Editing a minibinder against cell division protein ZapA

The target is cell division protein ZapA from Bacillota, or possibly one domain of it.

Target sequence: MERNSTDVIIEDKVYKISTDQDASYVRELAEYINEKMELLHRQSAYSKQANAFRQIILLMNMADDYCRMKQQAEEATRKYEQQEAEFYNMKREMVNMQMTIASLKKQLQEKPKTQAVCPYLQSLAKEAEAKNTQTAQASQEKKQYPPYGSFANSAAAHKKK

Starting binder sequence: SLPRSVKILLLTLLYIFQGADGDVDSPESRATIRLAMRILGASEDDARVARREFEEGRLSLPN

This is the structural model for those sequences.
């Protein structure tokens, strides 16, 4: 079993790199470095530097890319956590609304009157009840996107660890 | 600033470039490594680890 030794071309020089990683990883690394060098060569200040200083400028640019990617990853994590909290609050509000609807329905049953209710008003009440049921079903279907079935298993993954 | 593993990776790459151009122990190469250490905020120990990685031909991914 030999170590992987991969030849890559960086700025017209061949480098032999030995690593435990795939040859495809090393080639992707070389492509990234070549892209950075190409962008830097468009700058007059870079092209005028001695080779050693050009290498240091390249290193600084790669470090800057790392910091930017880290910052973007942290921002994405914070945004995900915020959206998760907002989703949880929306679920609480939906439960509160369902409880209010149930309470109002109970009040209507506990207050029967001898007065006749206009058929038109009864039609409106049925129509409102159907819309509330349809709304609750639509909300359940939209909640499939964070699937409840995987909550017991994937909630730990979404919360990290 | 930068994690230690990233500092070591970048210094390892610098050693690779210096070695391809000539002697990593030349005064010019040593000066270049010292300058990179100042810019990255890397310690002598970080540079020693990177030199070992270069000599063993390893590229370790950052944490």
């Amino acid at each position: 079993m030999e170590r992987n030794s991969t030849d890559v071309i960086i700025e017209d020089k061949v480098y032999k790199i030995s690593t435990d990683q795939d040859a495809s990883y090393v080639r992707e690394l070389a492509e990234y470095i070549n892209e950075k060098m190409e962008l830097l060569h468009r700058q007059s200040a870079y092209s005028k530097q001695a080779n050693a200083f050009r290498q240091i400028i390249l290193l600084m640019n790669m470090a800057d890319d790392y910091c930017r990617m880290k910052q973007q990853a942290e921002e994405a994590t914070r945004k995900y956590e915020q959206q998760e909290a907002e989703f949880y609050n929306m679920k609480r509000e939906m439960v509160n609304m369902q409880m209010t609807i149930a309470s109002l329905k109970k009040q209507l049953q506990e207050k029967p009157k001898t007065q006749a209710v206009c058929p038109y008003l009864q039609s409106l009440a049925k129509e409102a009840e159907a819309k509330n049921t349809q709304t609750a079903q639509a909300s359940q279907e939209k909640k499939q996107y964070p699937p409840y079935g995987s909550f017991a298993n994937s909630a730990a993954a979404h919360k990290k660890k | 600033s930068l994690p230690r593993s990233v500092k070591i990776l970048l210094l390892t790459l610098l050693y690779i470039f210096q070695g391809a151009d000539g002697d990593v122990d030349s005064p010019e190469s040593r000066a270049t490594i010292r300058l990179a250490m100042r810019i990255l905020g890397a310690s002598e120990d970080d540079a020693r680890v990177a030199r070992r990685e270069f000599e063993e031909g390893r590229l370790s991914l950052p944490n």

All structures and binding outcomes described here are computed predictions, not measurements.

What happens with glutamine in place of Val6, in the binder's first helix?

Predicted binding is reduced relative to the baseline, the best design so far, which here is the starting sequence. Valine rests against target Tyr66, whereas the glutamine variant cannot be placed reliably on the target. A polar amide probably suits that aromatic ring less well, and valine stays.

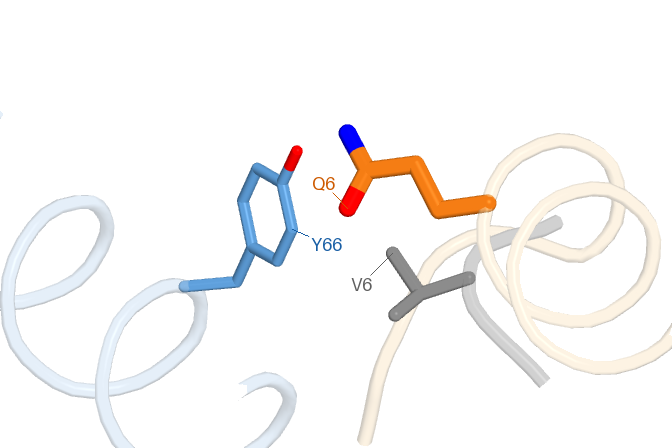
Glutamine in place of Val6 beside target Tyr66, with the old side chain gray, the new one orange and target residues blue. The close-ups each come from a single predicted structure, whose polar contacts are dashed; the text goes by what most predictions agree on, which may be fewer bonds.

How does tyrosine in place of Arg58, in the binder's tail loop, fare?

It ranks higher and becomes the baseline. Arginine sits near target Arg3, a like charge. Tyrosine lies against target Arg3, Ser18, Thr19 and Asp20 and hydrogen bonds to Asp20, although binder Leu2 loses touch with target Ala63. The gain plausibly comes from relieving repulsion while adding a ring that can pack.

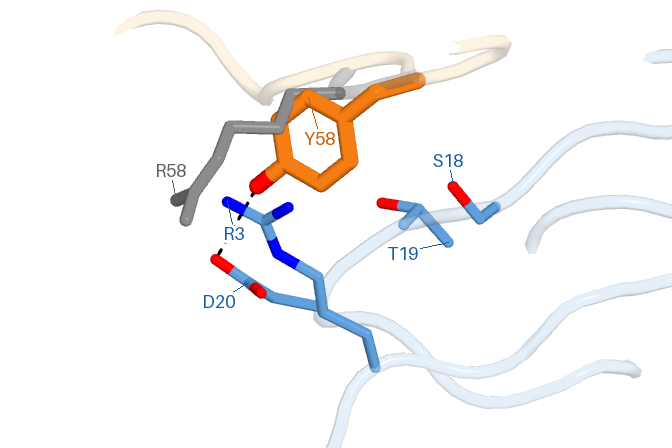
Tyrosine in place of Arg58, with target Arg3, Ser18, Thr19 and Asp20.

What about glutamate in place of Leu61, farther along the binder's tail?

Predicted binding is much weaker, and the edit is dropped. Leucine nestles against target Gln21 and Tyr25, while glutamate leaves no dependable model of the complex. Partly burying a charge at this spot is likely to be costly.

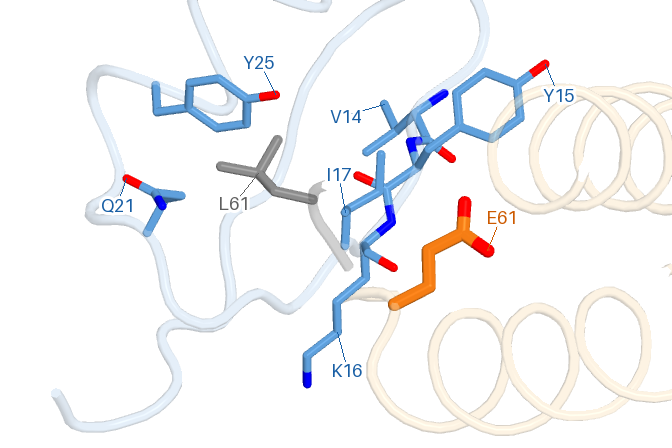
Glutamate in place of Leu61, overlaid on the earlier design's pose, near target Ile17, Gln21 and Tyr25.

And lysine in place of binder Leu61?

This too ranks far lower, so leucine remains. Its packing with target Gln21 and Tyr25 again gives way to an uncertain binding arrangement. Since both charges fare badly, the likely problem is the loss of a hydrophobic side chain, whatever the sign of its replacement.

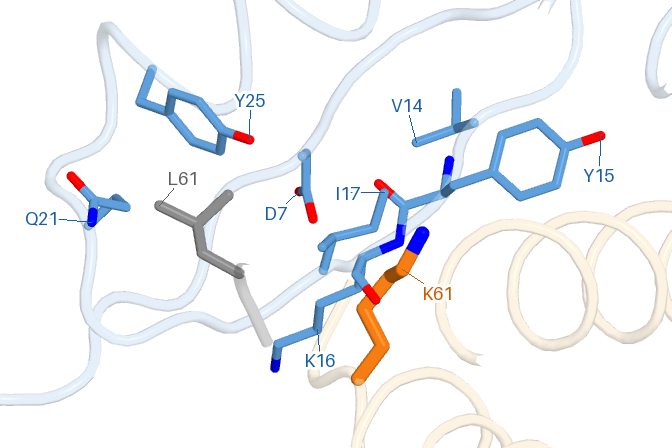
Lysine in place of Leu61, overlaid on the earlier design's pose, near target Lys16, Gln21 and Tyr25.

What does alanine in place of Leu59 do in the same binder loop?

It is predicted to destabilize the complex greatly and is not kept. Leucine leans on target Ile17 while its backbone hydrogen bonds to target Ser18 and Thr19. Alanine has the same backbone groups, yet the variant finds no convincing position, suggesting that the larger side chain helps hold the loop against the target's strand.

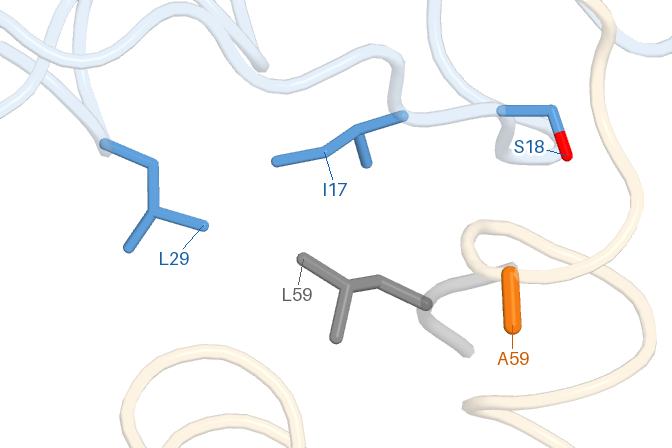
Alanine in place of Leu59, overlaid on the earlier design's pose, with target Ile17, Ser18 and Leu29.

How does the binder respond to valine in place of Phe17, in its first helix?

It underperforms by a wide margin in silico, and phenylalanine stays. The ring reaches target Ile10, Met37, Gln55 and Leu58, whereas the valine variant has no trustworthy placement. Valine is also hydrophobic, but is probably too short to fill this space, and it is less favorable in a helix.

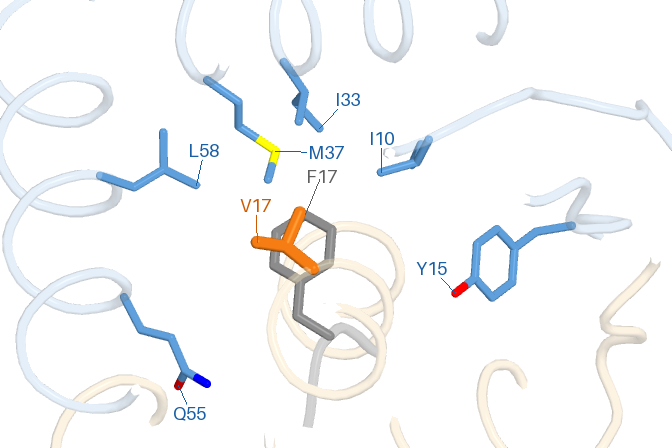
Valine in place of Phe17, among target Ile10, Tyr15, Ile33, Met37, Gln55 and Leu58.

What follows from tryptophan in place of Leu14, in the same binder helix?

Predicted binding is sharply reduced, so the baseline stands. Leucine fits against target Leu59, but with tryptophan the complex is no longer modelled with confidence. The bulky indole may be more than this space between helices can hold.

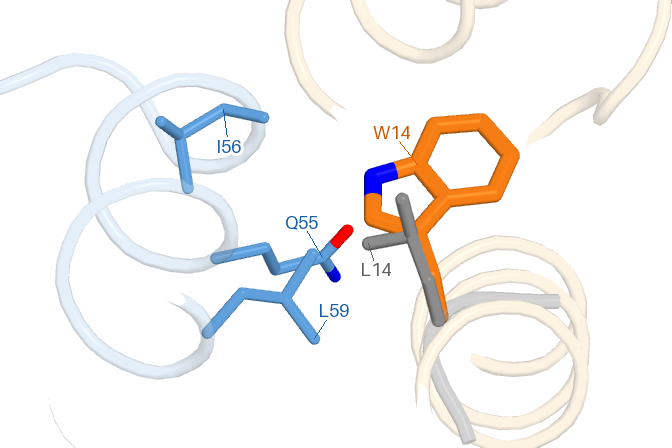
Tryptophan in place of Leu14, with target Gln55, Ile56 and Leu59.

What is the effect of phenylalanine in place of Leu9, also in the binder's first helix?

Predicted binding is improved, and the edit is carried forward. Leucine has no consistent partner on the target, while phenylalanine reaches target Leu29. Elsewhere, binder Leu2 and Leu13 gain contact with target Ala63 and Met62 respectively, as binder Phe17 and Leu40 part from target Met37 and Leu59. The benefit may lie in the overall hydrophobic fit more than in any single contact.

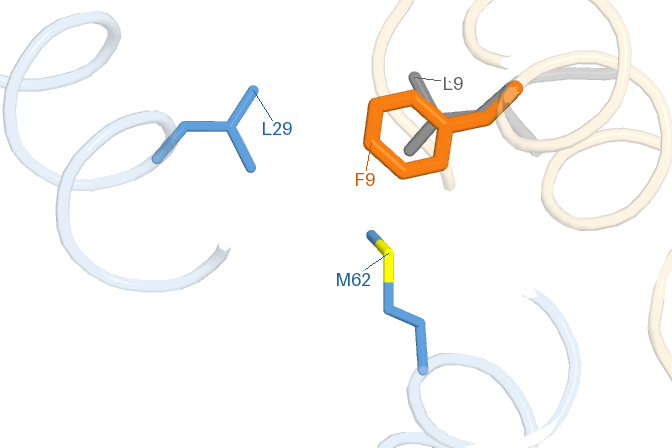
Phenylalanine in place of Leu9, with target Leu29 and Met62.

What if the binder has glutamate in place of Phe9?

The design ranks far lower and is set aside. The ring's contact with target Leu29 goes, and no reliable complex emerges. Target Leu29 and Met62 make a greasy neighborhood that presumably offers a carboxylate little in return for shedding water.

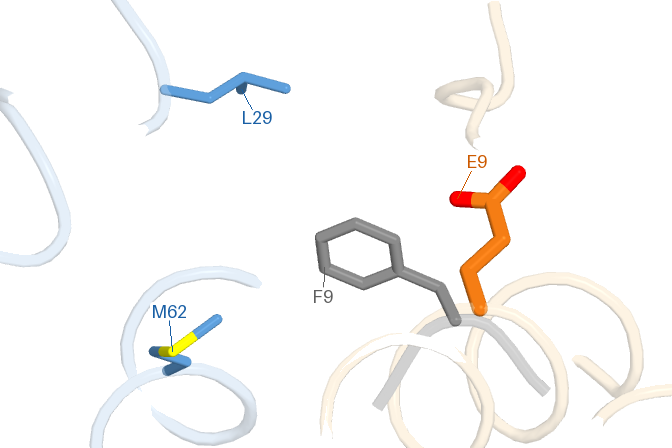
Glutamate in place of Phe9, with target Leu29 and Met62.

How does methionine in place of binder Phe9 compare?

Predicted binding is essentially unchanged, and phenylalanine is retained. Methionine makes no lasting contact with target Leu29 or its neighbors, and binder Leu13 loses target Met62. Those contacts therefore seem dispensable, and the contacts do not explain why methionine matches phenylalanine when leucine falls short.

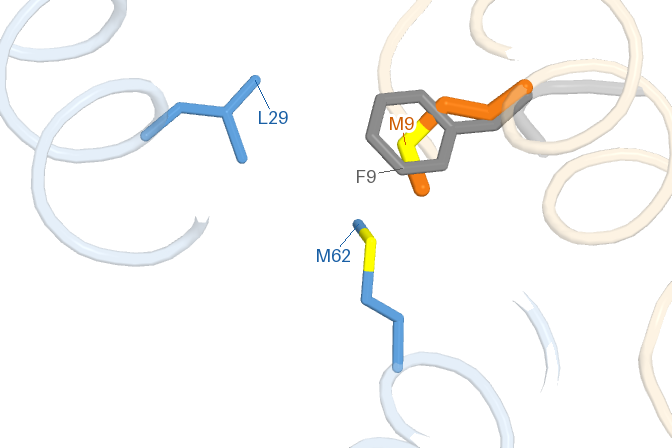
Methionine in place of Phe9, with target Leu29 and Met62.

What comes of methionine in place of Ile16, in the binder's first helix?

Predicted binding is much stronger, making this the new baseline. Isoleucine touches target Tyr15, and methionine extends to target Ile17 as well. Backbone hydrogen bonds also appear from binder Ala20 to target Lys13 and from binder Gly57 to target Ser18. A slender, flexible side chain may let the helix settle more snugly along the target's strand.

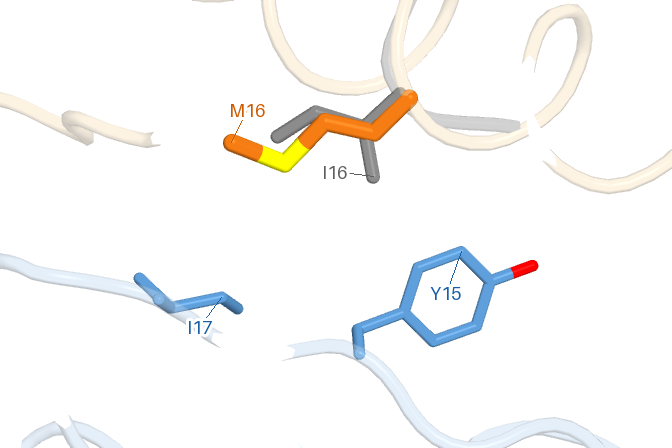
Methionine in place of Ile16, with target Tyr15 and Ile17.

Where does histidine in place of Tyr58, in the binder's tail, rank?

It ranks about level with the baseline, which keeps tyrosine. Histidine still lies against target Arg3, Ser18 and Thr19, but gives up target Asp20 and hydrogen bonds to Ser18 instead. Either polar ring appears to serve, so the particular bond to Asp20 is probably not essential.

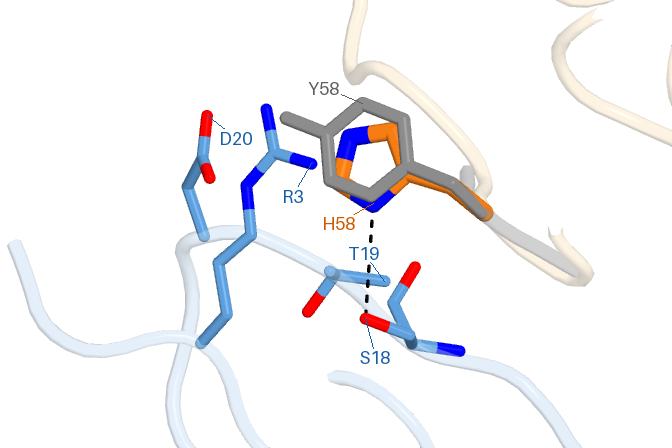
Histidine in place of Tyr58, with target Arg3, Ser18, Thr19 and Asp20.

What does a trial of tyrosine in place of Glu56, in the binder's third helix, show?

Predicted binding stays about the same, and the edit is not adopted. Glutamate forms a salt bridge with target Arg3, while tyrosine finds no regular partner, and the bond from binder Gly57 to target Ser18 also disappears. The salt bridge seems to add little, as is common where water competes for the charges.

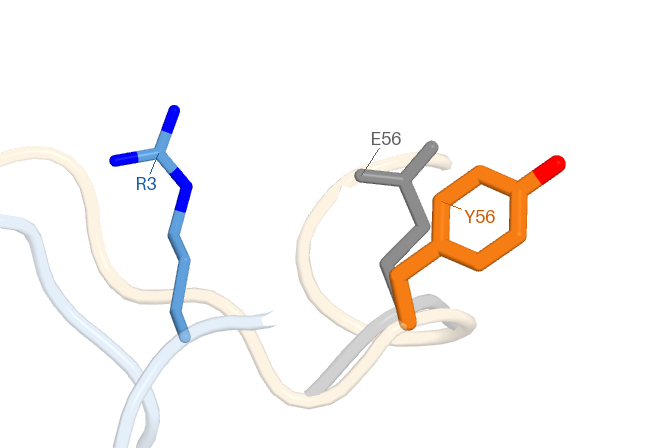
Tyrosine in place of Glu56, with target Arg3.

How does methionine in place of Leu35, in the binder's second helix, perform?

It outperforms the baseline in silico and is carried forward. Leucine meets target Phe53 and Ile56, but methionine keeps only Ile56. Binder Leu14 also loses target Gln55, and hydrogen bonds from binder Asp21 to target Asn51 and binder Gly57 to target Ser18 lapse. These changes are all losses, so the contacts leave the improvement unexplained.

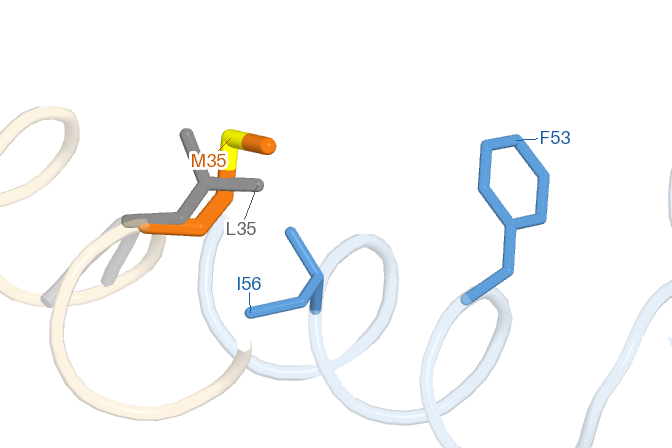
Methionine in place of Leu35, with target Phe53 and Ile56.

What about serine in place of Ala36, the next residue in the binder?

This edit is predicted to destabilize the complex, so alanine stays. Both side chains only graze target Ile56 and Leu59. Binder Leu14, Phe17 and Asp21 even gain contacts, with target Gln55, Met37 and Asn51 respectively, so the cause is unclear. Serine's lower helix propensity, or its hydroxyl near hydrophobic residues, may be responsible.

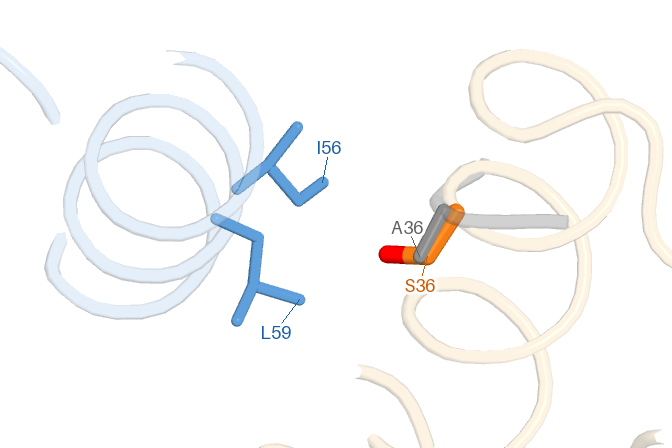
Serine in place of Ala36, with target Ile56 and Leu59.

What happens with arginine in place of Gln18, in the binder's first helix?

There is no clear change in predicted binding, and glutamine remains. Either residue hydrogen bonds to target Gln55, which may be all this position needs to do. Binder Asp21, Glu28 and Met35 pick up target Asn51, Ala52 and Phe53 respectively, without evident benefit.

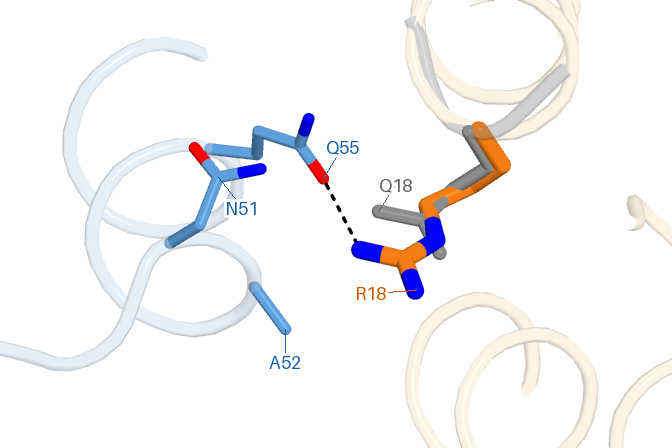
Arginine in place of Gln18, with target Asn51, Ala52 and Gln55.

How does tyrosine in place of binder Met16 fare?

Predicted binding is weaker, and methionine is kept. Both residues contact target Tyr15 and Ile17. With tyrosine, binder Ala20 loses its backbone bond to target Lys13 and binder Tyr58 its packing with target Asp20, while binder Leu14, Asp21 and Met35 gain contacts. Reaching target Ile17 is apparently not enough, and a rigid ring may seat the helix less well than a flexible chain.

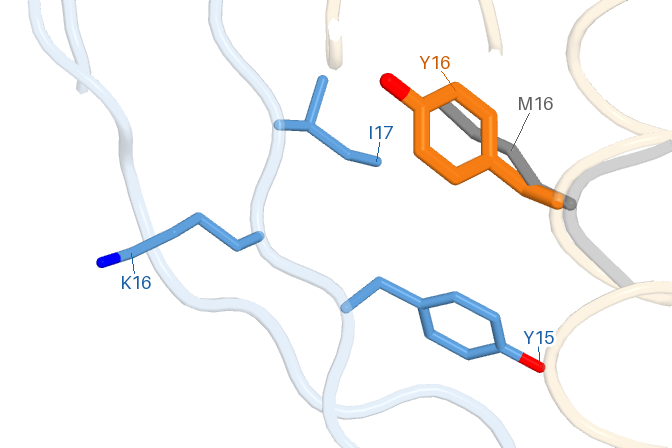
Tyrosine in place of Met16, with target Tyr15, Lys16 and Ile17.

What does tyrosine in place of Phe54 do in the binder's third helix?

It leaves predicted binding about unchanged and is not taken up. Neither ring is in sustained contact with the target, so the added hydroxyl probably has little opportunity to affect the interface.

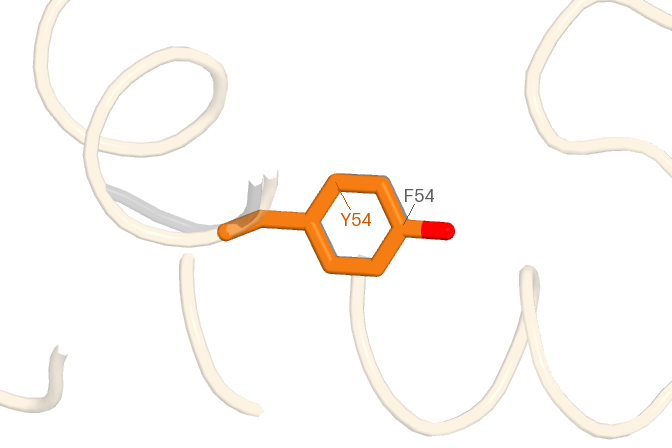
Tyrosine in place of Phe54, with no target residue near enough to be drawn.

What results from alanine in place of Val6, in the binder's first helix?

The design ranks lower, and valine stays. Alanine still touches target Tyr66, but binder Phe9 loses target Met62, and new contacts at binder Leu14, Asp21 and Gly57 do not compensate. Together with the glutamine trial, this suggests that the position wants a nonpolar side chain larger than a methyl group.

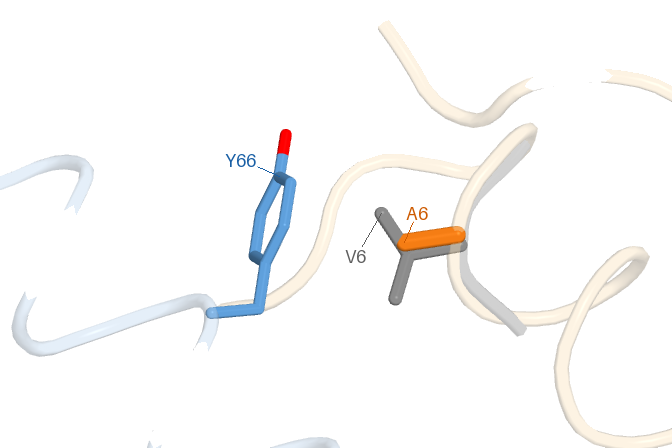
Alanine in place of Val6, with target Tyr66.

Which design ranks highest overall?

It is the one with phenylalanine in place of Leu9, methionine in place of Ile16, methionine in place of Leu35 and tyrosine in place of Arg58. Its predicted binding is much stronger than the starting binder's, and its interface is modelled with confidence.

Final binder sequence: SLPRSVKIFLLTLLYMFQGADGDVDSPESRATIRMAMRILGASEDDARVARREFEEGYLSLPN

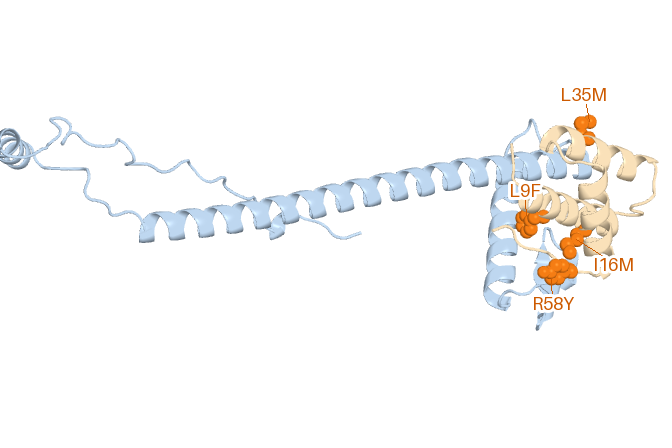
The whole final complex, with the target pale blue, the binder pale orange and side chains that differ from the start as orange spheres.

What does this target want from a binder?

The predictions favor a closely fitted hydrophobic face on the binder's first helix. Binder Val6 meets target Tyr66, binder Leu10, Leu13 and Leu14 cover the area around target Leu59 and Met62, and binder Phe17 spans target Ile10 and Leu58. Phenylalanine or methionine suits binder position 9, and flexible methionine is preferred at position 16, against target Tyr15 and Ile17. At the polar end, glutamine or arginine at binder position 18 hydrogen bonds to target Gln55, and binder Asp21, which no trial alters, pairs with target Lys13.

In the binder's second helix, the predictions favor Met35 and Ala36 near target Ile56. In its tail, they favor tyrosine or histidine at position 58, with hydrophobic Leu59 and Leu61 against target Ile17 and Tyr25.

The binder choices they disfavor most are charges at position 61, glutamate at 9, shrinking Phe17 or Leu59, and tryptophan at 14. Also to be avoided, by these predictions, are glutamine or alanine at 6, isoleucine or tyrosine at 16, serine at 36, and arginine at 58 beside target Arg3.